The target is an RNA polymerase sigma-70 region 4 domain-containing protein from bacteria.

Target sequence: MAKRVTYSDKANGETDKRIMRLLGHNDMDERTAMLRRVMLKVINNELTPRQKEIIMLYYFQDMTLTDIGDRLGISPQAASAAMSRAKLRLFRILQYYV

Starting nanobody, numbered sequentially along the chain: QVQLVESGGGLVQAGGSLRLSCAASGRTISDYDMAWFRRAPGKEREFVAAIFRGTDFTYYTDSVKGRFTISRDHAKNTVSLQMNSLRPEDTAVYYCAARRAGSLSFRGFASWGQGTRVTVSA

This is the structural model for those sequences.
């Protein structure tokens, strides 16, 4: 049986781009520094434990969704779905601070 | 230009505890993400724990969760790593690291201390 790992949801793709810009921004003027602090607080306090774990494995530890699935004992599809929900929740909260 | 000096390493029996400290100078730690890394003999340096700028968010590698606690003291300008239930595999040189800006990735830490040695005997 072939496993399928997907990022193909357009909403998730747009959320990923927005998160990637915030996570990868190197210019730390005061506004950007504040937005980054809010993002980190949301990851820590507003995501479920599983969502936080997947976000950190992916963005902090640079793991692929396949590797995350293997680490957590879930399918790559389950890891992808959890990642998508985590990114969407993060984006919904962050847009109130933009 | 932040300068980092680790202390508190030593020899400890398995099951014991040790507290590492990282004194920062030149800049306040409030402007930095702070982290601990370690290098075991013959191995690559690995991430241990982080505490993120402007938050109470802490993050740990799996092998130390529930045993190690990272904390910071803004008044003393220090970051600490409380290490409990130590195991022989925790034997390493421990490094304090800082970054001011950059991606979330652990590869963005650029300021480093010289390390403090921890040896955990069986």
């Amino acid at each position: 049986m072939a496993k399928r790992v997907t990022y193909s949801d357009k909403a998730n793709g747009e959320t990923d781009k927005r998160i990637m810009r915030l996570l990868g921004h190197n210019d730390m003027d005061e506004r950007t520094a504040m937005l980054r602090r809010v993002m980190l607080k949301v990851i820590n306090n507003e995501l479920t434990p599983r969502q936080k774990e997947i976000i950190m494995l992916y963005y902090f530890q640079d793991m692929t969704l396949t590797d995350i699935g293997d680490r957590l004992g879930i399918s790559p599809q389950a890891a992808s779905a959890a990642m998508s929900r985590a990114k969407l929740r993060l984006f919904r909260i962050l847009q109130y601070y933009v | 230009q932040v300068q980092l000096v680790e202390s508190g390493g030593g020899l400890v029996q398995a099951g014991g505890s040790l507290r590492l400290s990282c004194a920062a100078s030149g800049r306040t730690i409030s402007d930095y993400d702070m982290a601990w890394f370690r290098r075991a003999p013959g191995k690559e340096r690995e991430f241990v724990a982080a505490i993120f700028r402007g938050t109470d968010f802490t993050y740990y590698t799996d092998s130390v969760k529930g045993r190690f606690t990272i904390s910071r003291d803004h008044a003393k300008n220090t970051v600490s790593l409380q290490m409990n239930s130590l195991r022989p595999e925790d034997t390493a040189v421990y490094y304090c690291a800082a970054r001011r800006a950059g991606s979330l990735s652990f590869r963005g830490f650029a300021s480093w201390g010289q390390g403090t040695r921890v040896t955990v005997s069986a």

All structures and binding effects here are model predictions, and experiments might show otherwise.

## Round 1: Ser103Leu

Ser103Leu, in the binder's CDR3, is predicted to diminish binding sharply. The serine only grazes target Leu23, Gly24, Asn26 and Arg36, and with leucine the binder cannot be placed reliably. Light contact may not mean there is room for a larger side chain. The starting design remains the parent sequence.

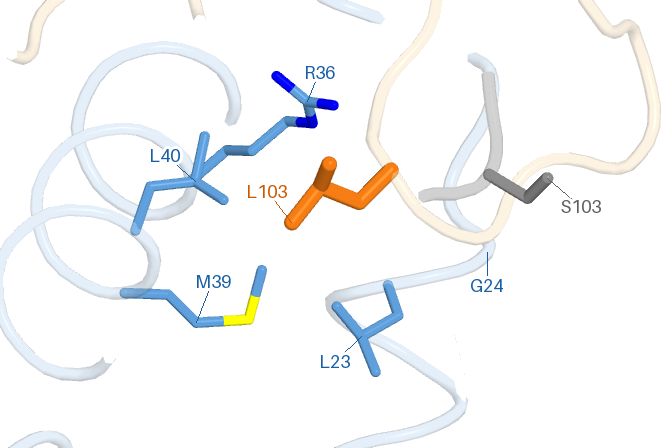
Ser103Leu near target Leu23, Gly24 and Arg36, with the old side chain in gray, the new one in orange and target residues in blue. Here and below, any dashes link polar atoms that lie close in one sampled model; a bond that most other predictions lack is treated as absent in the text.

## Round 2: Phe57Leu

In CDR2, Phe57Leu is predicted to diminish binding. The phenylalanine lies across a helical surface formed by target Leu40, Ile43, Asn44, Lys52 and Met56, whereas the mutant's position is uncertain. Leucine is also hydrophobic, but probably cannot cover this patch as a broad ring does. The binder keeps Phe57.

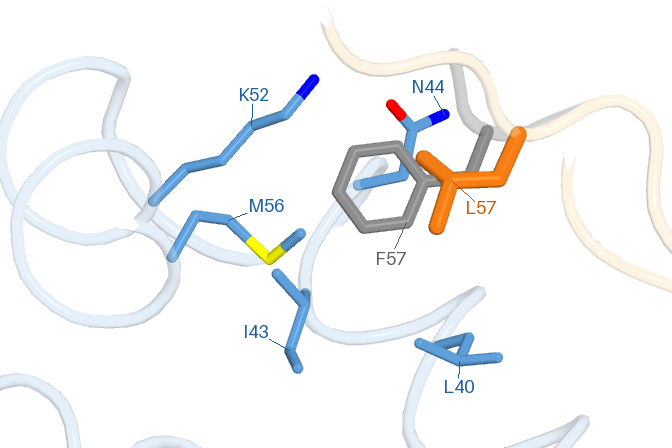
Phe57Leu with target Leu40, Ile43, Asn44, Lys52 and Met56.

## Round 3: Thr55Gln

The CDR2 mutation Thr55Gln is predicted to diminish binding greatly and is dropped. Threonine rests against target Arg37, while glutamine yields no dependable complex. A long, flexible polar side chain may fit poorly against this helix.

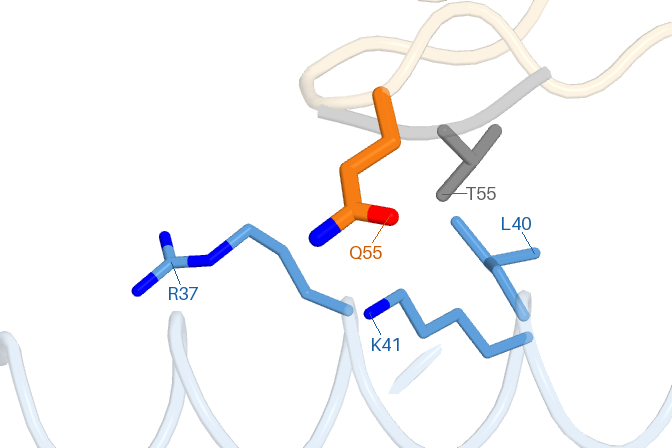
Thr55Gln beside target Arg37, Leu40 and Lys41.

## Round 4: Ala50Met

Predicted binding falls steeply with Ala50Met, so the parent sequence stands. This CDR2 alanine just reaches target Phe60, and the mutant has no well-defined binding mode. Binder Phe47, Phe52 and Phe109 already gather around that ring, so methionine may crowd them.

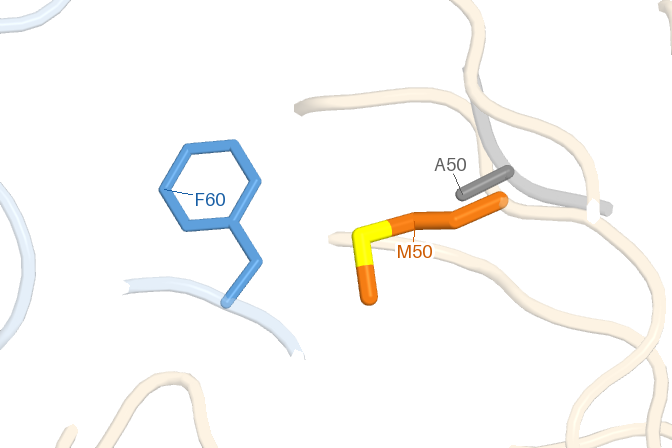
Ala50Met next to target Phe60.

## Round 5: Tyr59Ala

Tyr59Ala, in the binder's CDR2, is predicted to diminish binding severely. The tyrosine lies against target Met56, Phe60 and Gln61 and hydrogen-bonds to Gln61. Alanine has neither ring nor hydroxyl, which plausibly explains why the mutant finds no convincing placement. Tyrosine stays.

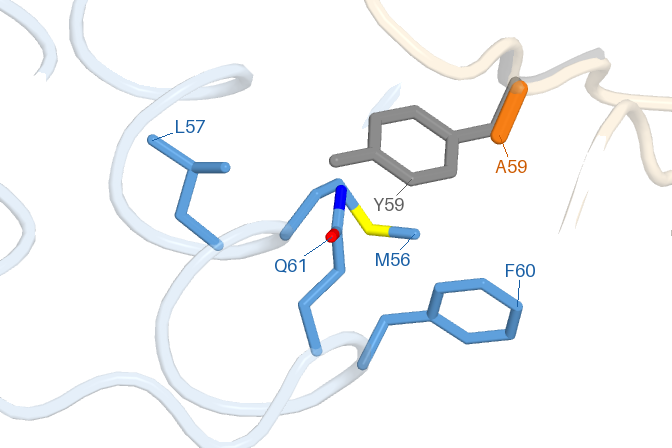
Tyr59Ala with target Met56, Leu57, Phe60 and Gln61.

## Round 6: Arg53Ser

A large loss of binding is predicted for Arg53Ser in CDR2, and it is set aside. The arginine merely brushes target Met28 and Ala33, yet the serine variant cannot be positioned with confidence. These sparse contacts do not explain the loss.

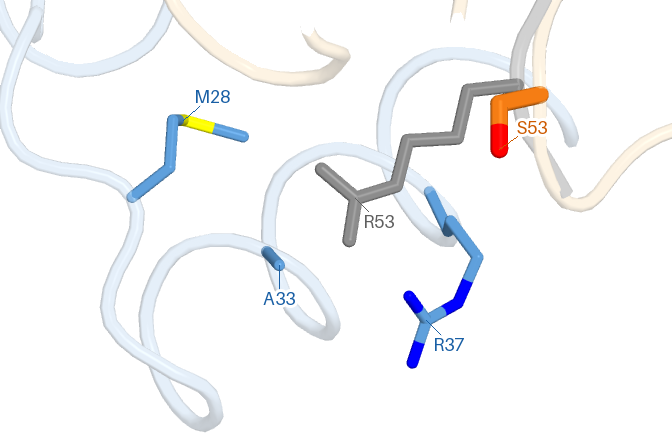
Arg53Ser near target Met28, Ala33 and Arg37.

## Round 7: Phe106Thr

In CDR3, Phe106Thr is predicted to diminish binding strongly. The phenylalanine presses on target Phe60 and Gln61, and its backbone hydrogen-bonds to that of Phe60. No reliable complex emerges with threonine, perhaps because the ring helps hold the backbones together. The parent sequence is unchanged.

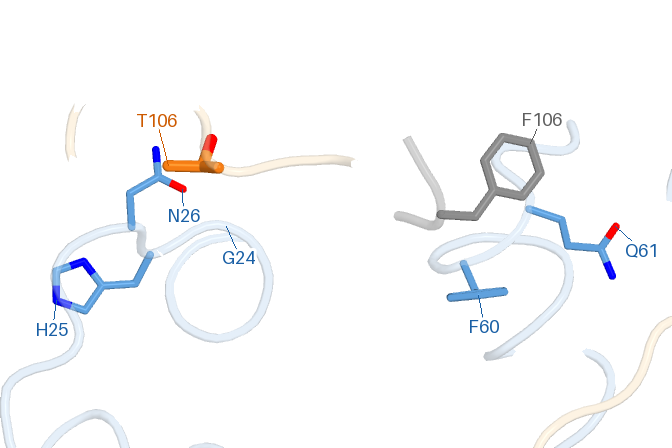
Phe106Thr with target Gly24, His25, Asn26, Phe60 and Gln61.

## Round 8: Phe52Tyr

Phe52Tyr is predicted to diminish binding by a wide margin and is not kept. This CDR2 ring sits among target Leu40, Met56 and Phe60, and the mutant's placement is unresolved. Tyrosine adds only a hydroxyl, but burying a polar group among hydrophobic residues is likely to be costly.

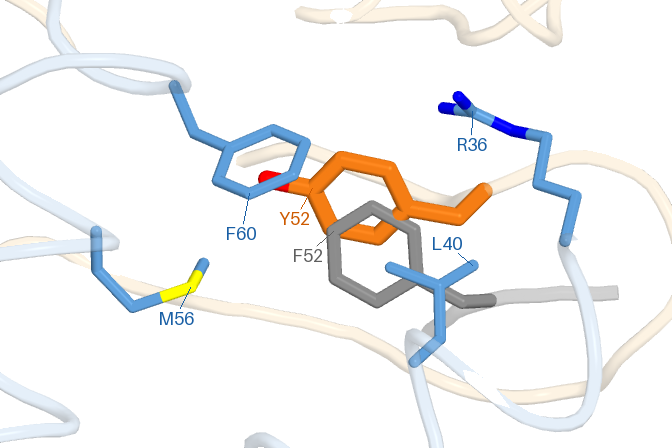
Phe52Tyr among target Arg36, Leu40, Met56 and Phe60.

## Round 9: Thr55Val

The CDR2 mutation Thr55Val is predicted to boost binding. Valine keeps the contact with target Arg37 and also reaches Leu40 and Lys41, while binder Asp56 gains a backbone hydrogen bond to target Asn44.

Exchanging a hydroxyl for a methyl preserves the compact, branched shape that glutamine lacks, and probably suits the leucine and the hydrocarbon stems of the arginine and lysine. Val55 enters the parent sequence.

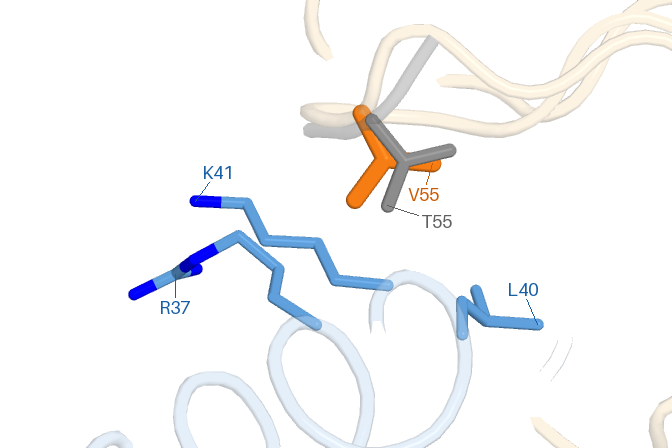
Thr55Val beside target Arg37, Leu40 and Lys41.

## Round 10: Gly102Ile

Gly102Ile, in CDR3, is predicted to diminish binding sharply. Glycine makes a backbone hydrogen bond to target Arg36, whereas isoleucine only skims target Met28 and Thr32, and the binder shifts.

Binder Phe47 now meets target Gln61, and binder Phe106 meets target Met39 and Tyr59. However, binder Asp56 loses its bond to target Asn44, and binder Leu104 loses both its backbone bond to target Leu23 and its packing against Phe60. This loop seems unable to absorb the bulk without moving, and the mutation is not carried forward.

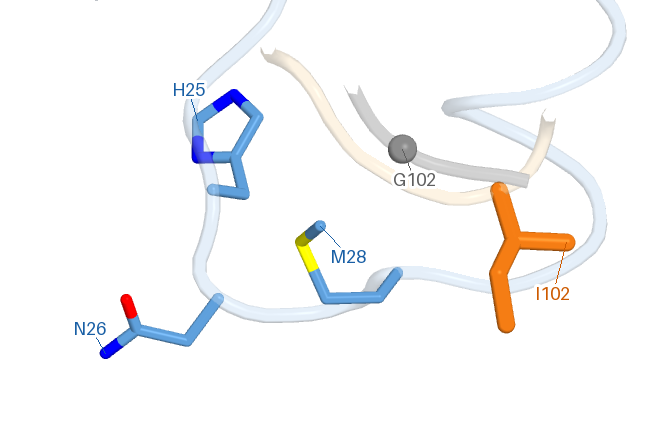
Gly102Ile near target His25, Asn26 and Met28.

## Round 11: Tyr59Thr

With Tyr59Thr in CDR2, predicted binding diminishes greatly. In the parent sequence, which is retained, the tyrosine covers target Met56 and Phe60 and hydrogen-bonds to Gln61. The mutant has no trustworthy placement; threonine offers a hydroxyl but is probably too short to span these partners.

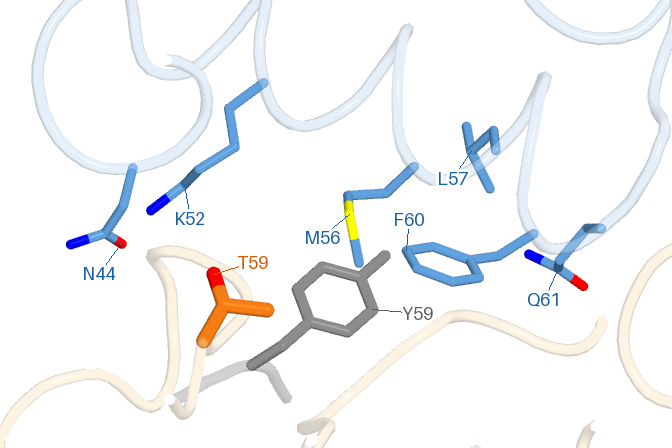
Tyr59Thr with target Met56, Leu57, Phe60 and Gln61.

## Round 12: Tyr59Arg

Tyr59Arg is predicted to diminish binding severely and is discarded. Arginine has length and hydrogen-bond donors, yet gives no clear arrangement against target Met56, Phe60 and Gln61. Together with alanine and threonine, it suggests that this site needs an aromatic ring, perhaps with its hydroxyl.

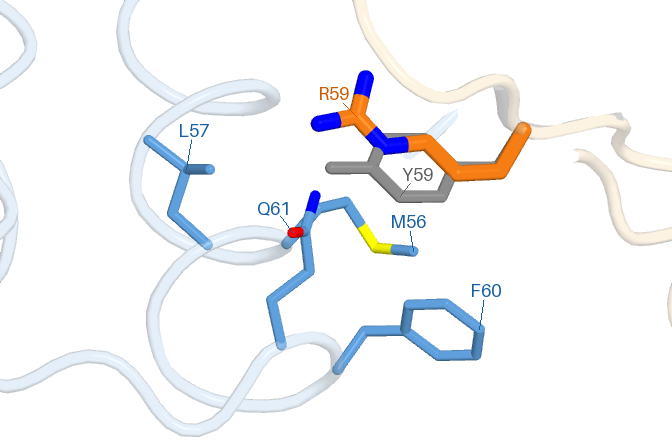
Tyr59Arg beside target Met56, Leu57, Phe60 and Gln61.

## Round 13: Gly54Tyr

In CDR2, Gly54Tyr brings a steep drop in predicted binding. Glycine makes only glancing contact with target Arg37, and the tyrosine variant cannot be docked reliably. The loop may need glycine's backbone freedom or lack space for a ring. Gly54 stays.

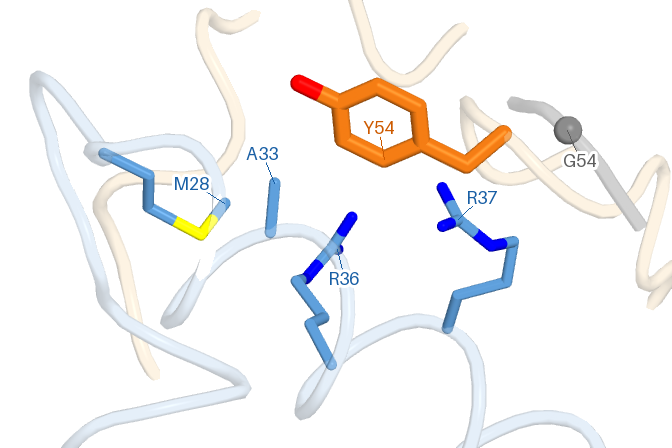
Gly54Tyr near target Met28, Ala33, Arg36 and Arg37.

## Round 14: Phe106Thr

Phe106Thr, now on the parent sequence carrying Val55, is predicted to diminish binding strongly again. The binder moves, and threonine ends up just within reach of target Met20, without the packing and backbone bond at Phe60. Binder Phe47 and Tyr59 also leave target Phe60.

Binder Arg99 moves away from the like charge of target Arg36, but any relief appears insufficient. Phe106 is kept.

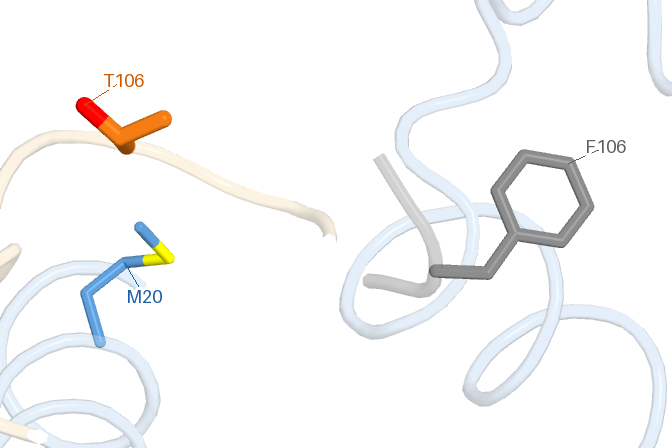
Phe106Thr with target Met20.

## Round 15: Ala101Gly

Ala101Gly, in CDR3, is predicted to boost binding and joins the parent sequence. Alanine lightly touches target Met28, and glycine touches target Arg36 just as lightly. Binder Leu104 loses its packing and backbone bond with target Leu23, so the contacts do not account for the gain. Glycine may let the loop adopt a less strained shape.

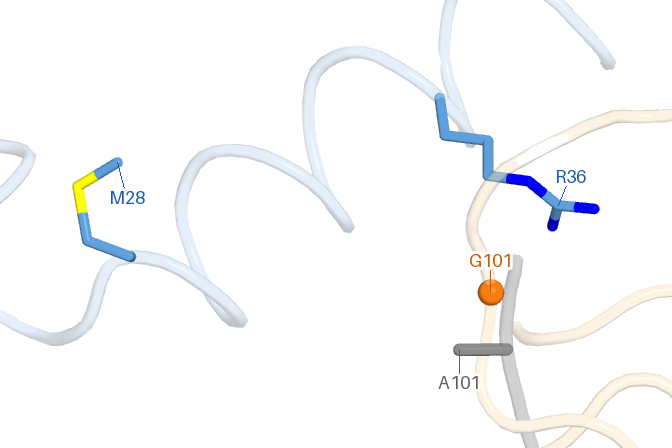
Ala101Gly near target Met28 and Arg36.

## Round 16: Val55Asp

The CDR2 mutation Val55Asp is predicted to diminish binding greatly. Valine nestles against target Arg37, Leu40 and Lys41, while aspartate gives no credible complex despite the positive charges nearby. With the threonine and glutamine results, this points to a site that rewards compact nonpolar packing over charge pairing. Valine remains.

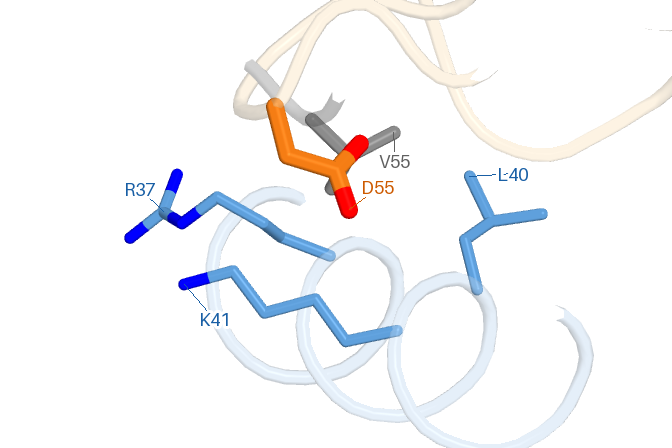
Val55Asp beside target Arg37, Leu40 and Lys41.

## Round 17: Gly102Ile

Gly102Ile, now on the parent sequence carrying Val55 and Gly101, is predicted to boost binding and is kept. Isoleucine preserves the backbone hydrogen bond to target Arg36 and adds packing against Thr32. Binder Ser103 gains its own backbone bond to target Arg36, although binder Arg53 comes close to that like charge.

Only Ala101Gly distinguishes this variant from that of round 10. The neighbouring glycine plausibly supplies the flexibility that position 102 gives up.

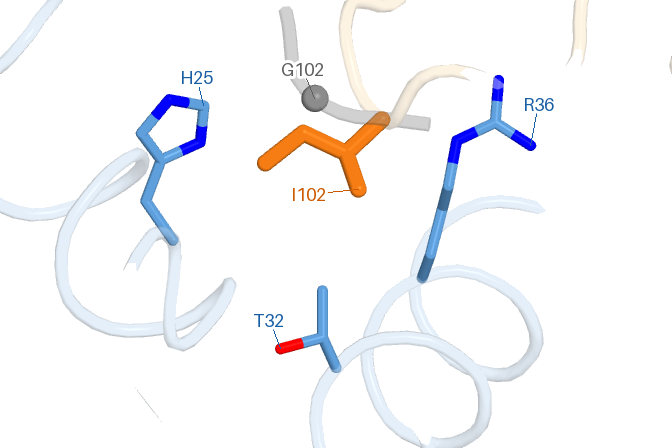
Gly102Ile with target His25, Thr32 and Arg36.

## Final design

The best design carries Thr55Val+Ala101Gly+Gly102Ile, a combination predicted to boost binding greatly over the start, with a confidently modelled interface.

Final sequence: QVQLVESGGGLVQAGGSLRLSCAASGRTISDYDMAWFRRAPGKEREFVAAIFRGVDFTYYTDSVKGRFTISRDHAKNTVSLQMNSLRPEDTAVYYCAARRGISLSFRGFASWGQGTRVTVSA

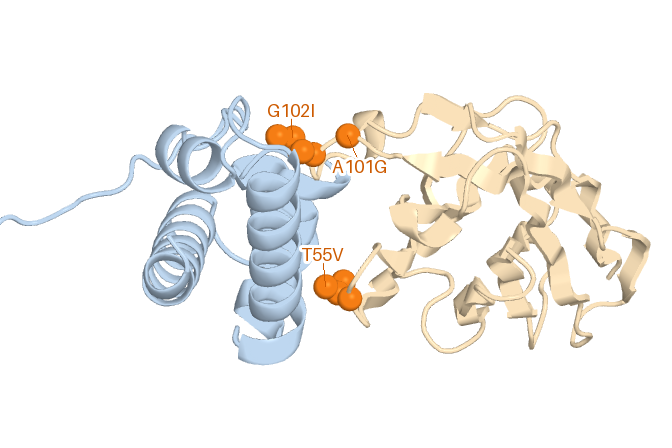
The final complex, with the target in pale blue, the binder in pale orange and the side chains changed by Thr55Val+Ala101Gly+Gly102Ile as orange spheres.

## What this target wants

The predictions favor aromatic coverage of the target's helical surface around Leu40, Met56 and Phe60. That means keeping binder Phe52, Phe57, Tyr59 and Phe106, where every replacement tried diminishes predicted binding. Binder Phe47, Leu104 and Phe109 also surround target Phe60, and binder Asp33, Asp62 and Arg107 form salt bridges with target Arg36, Arg71 and Asp62 respectively, though no mutation tests these roles.

At binder position 55, compact, nonpolar valine is favored over glutamine or aspartate, and also over the original threonine. In CDR3, isoleucine at 102 is favored when glycine precedes it, with the loop backbone hydrogen-bonded to target Arg36.

The predictions argue against placing Ile102 next to Ala101, adding a hydroxyl to binder Phe52, trimming Arg53 to serine, or putting bulky side chains at Ala50, Gly54 and Ser103, however lightly those small residues touch the target.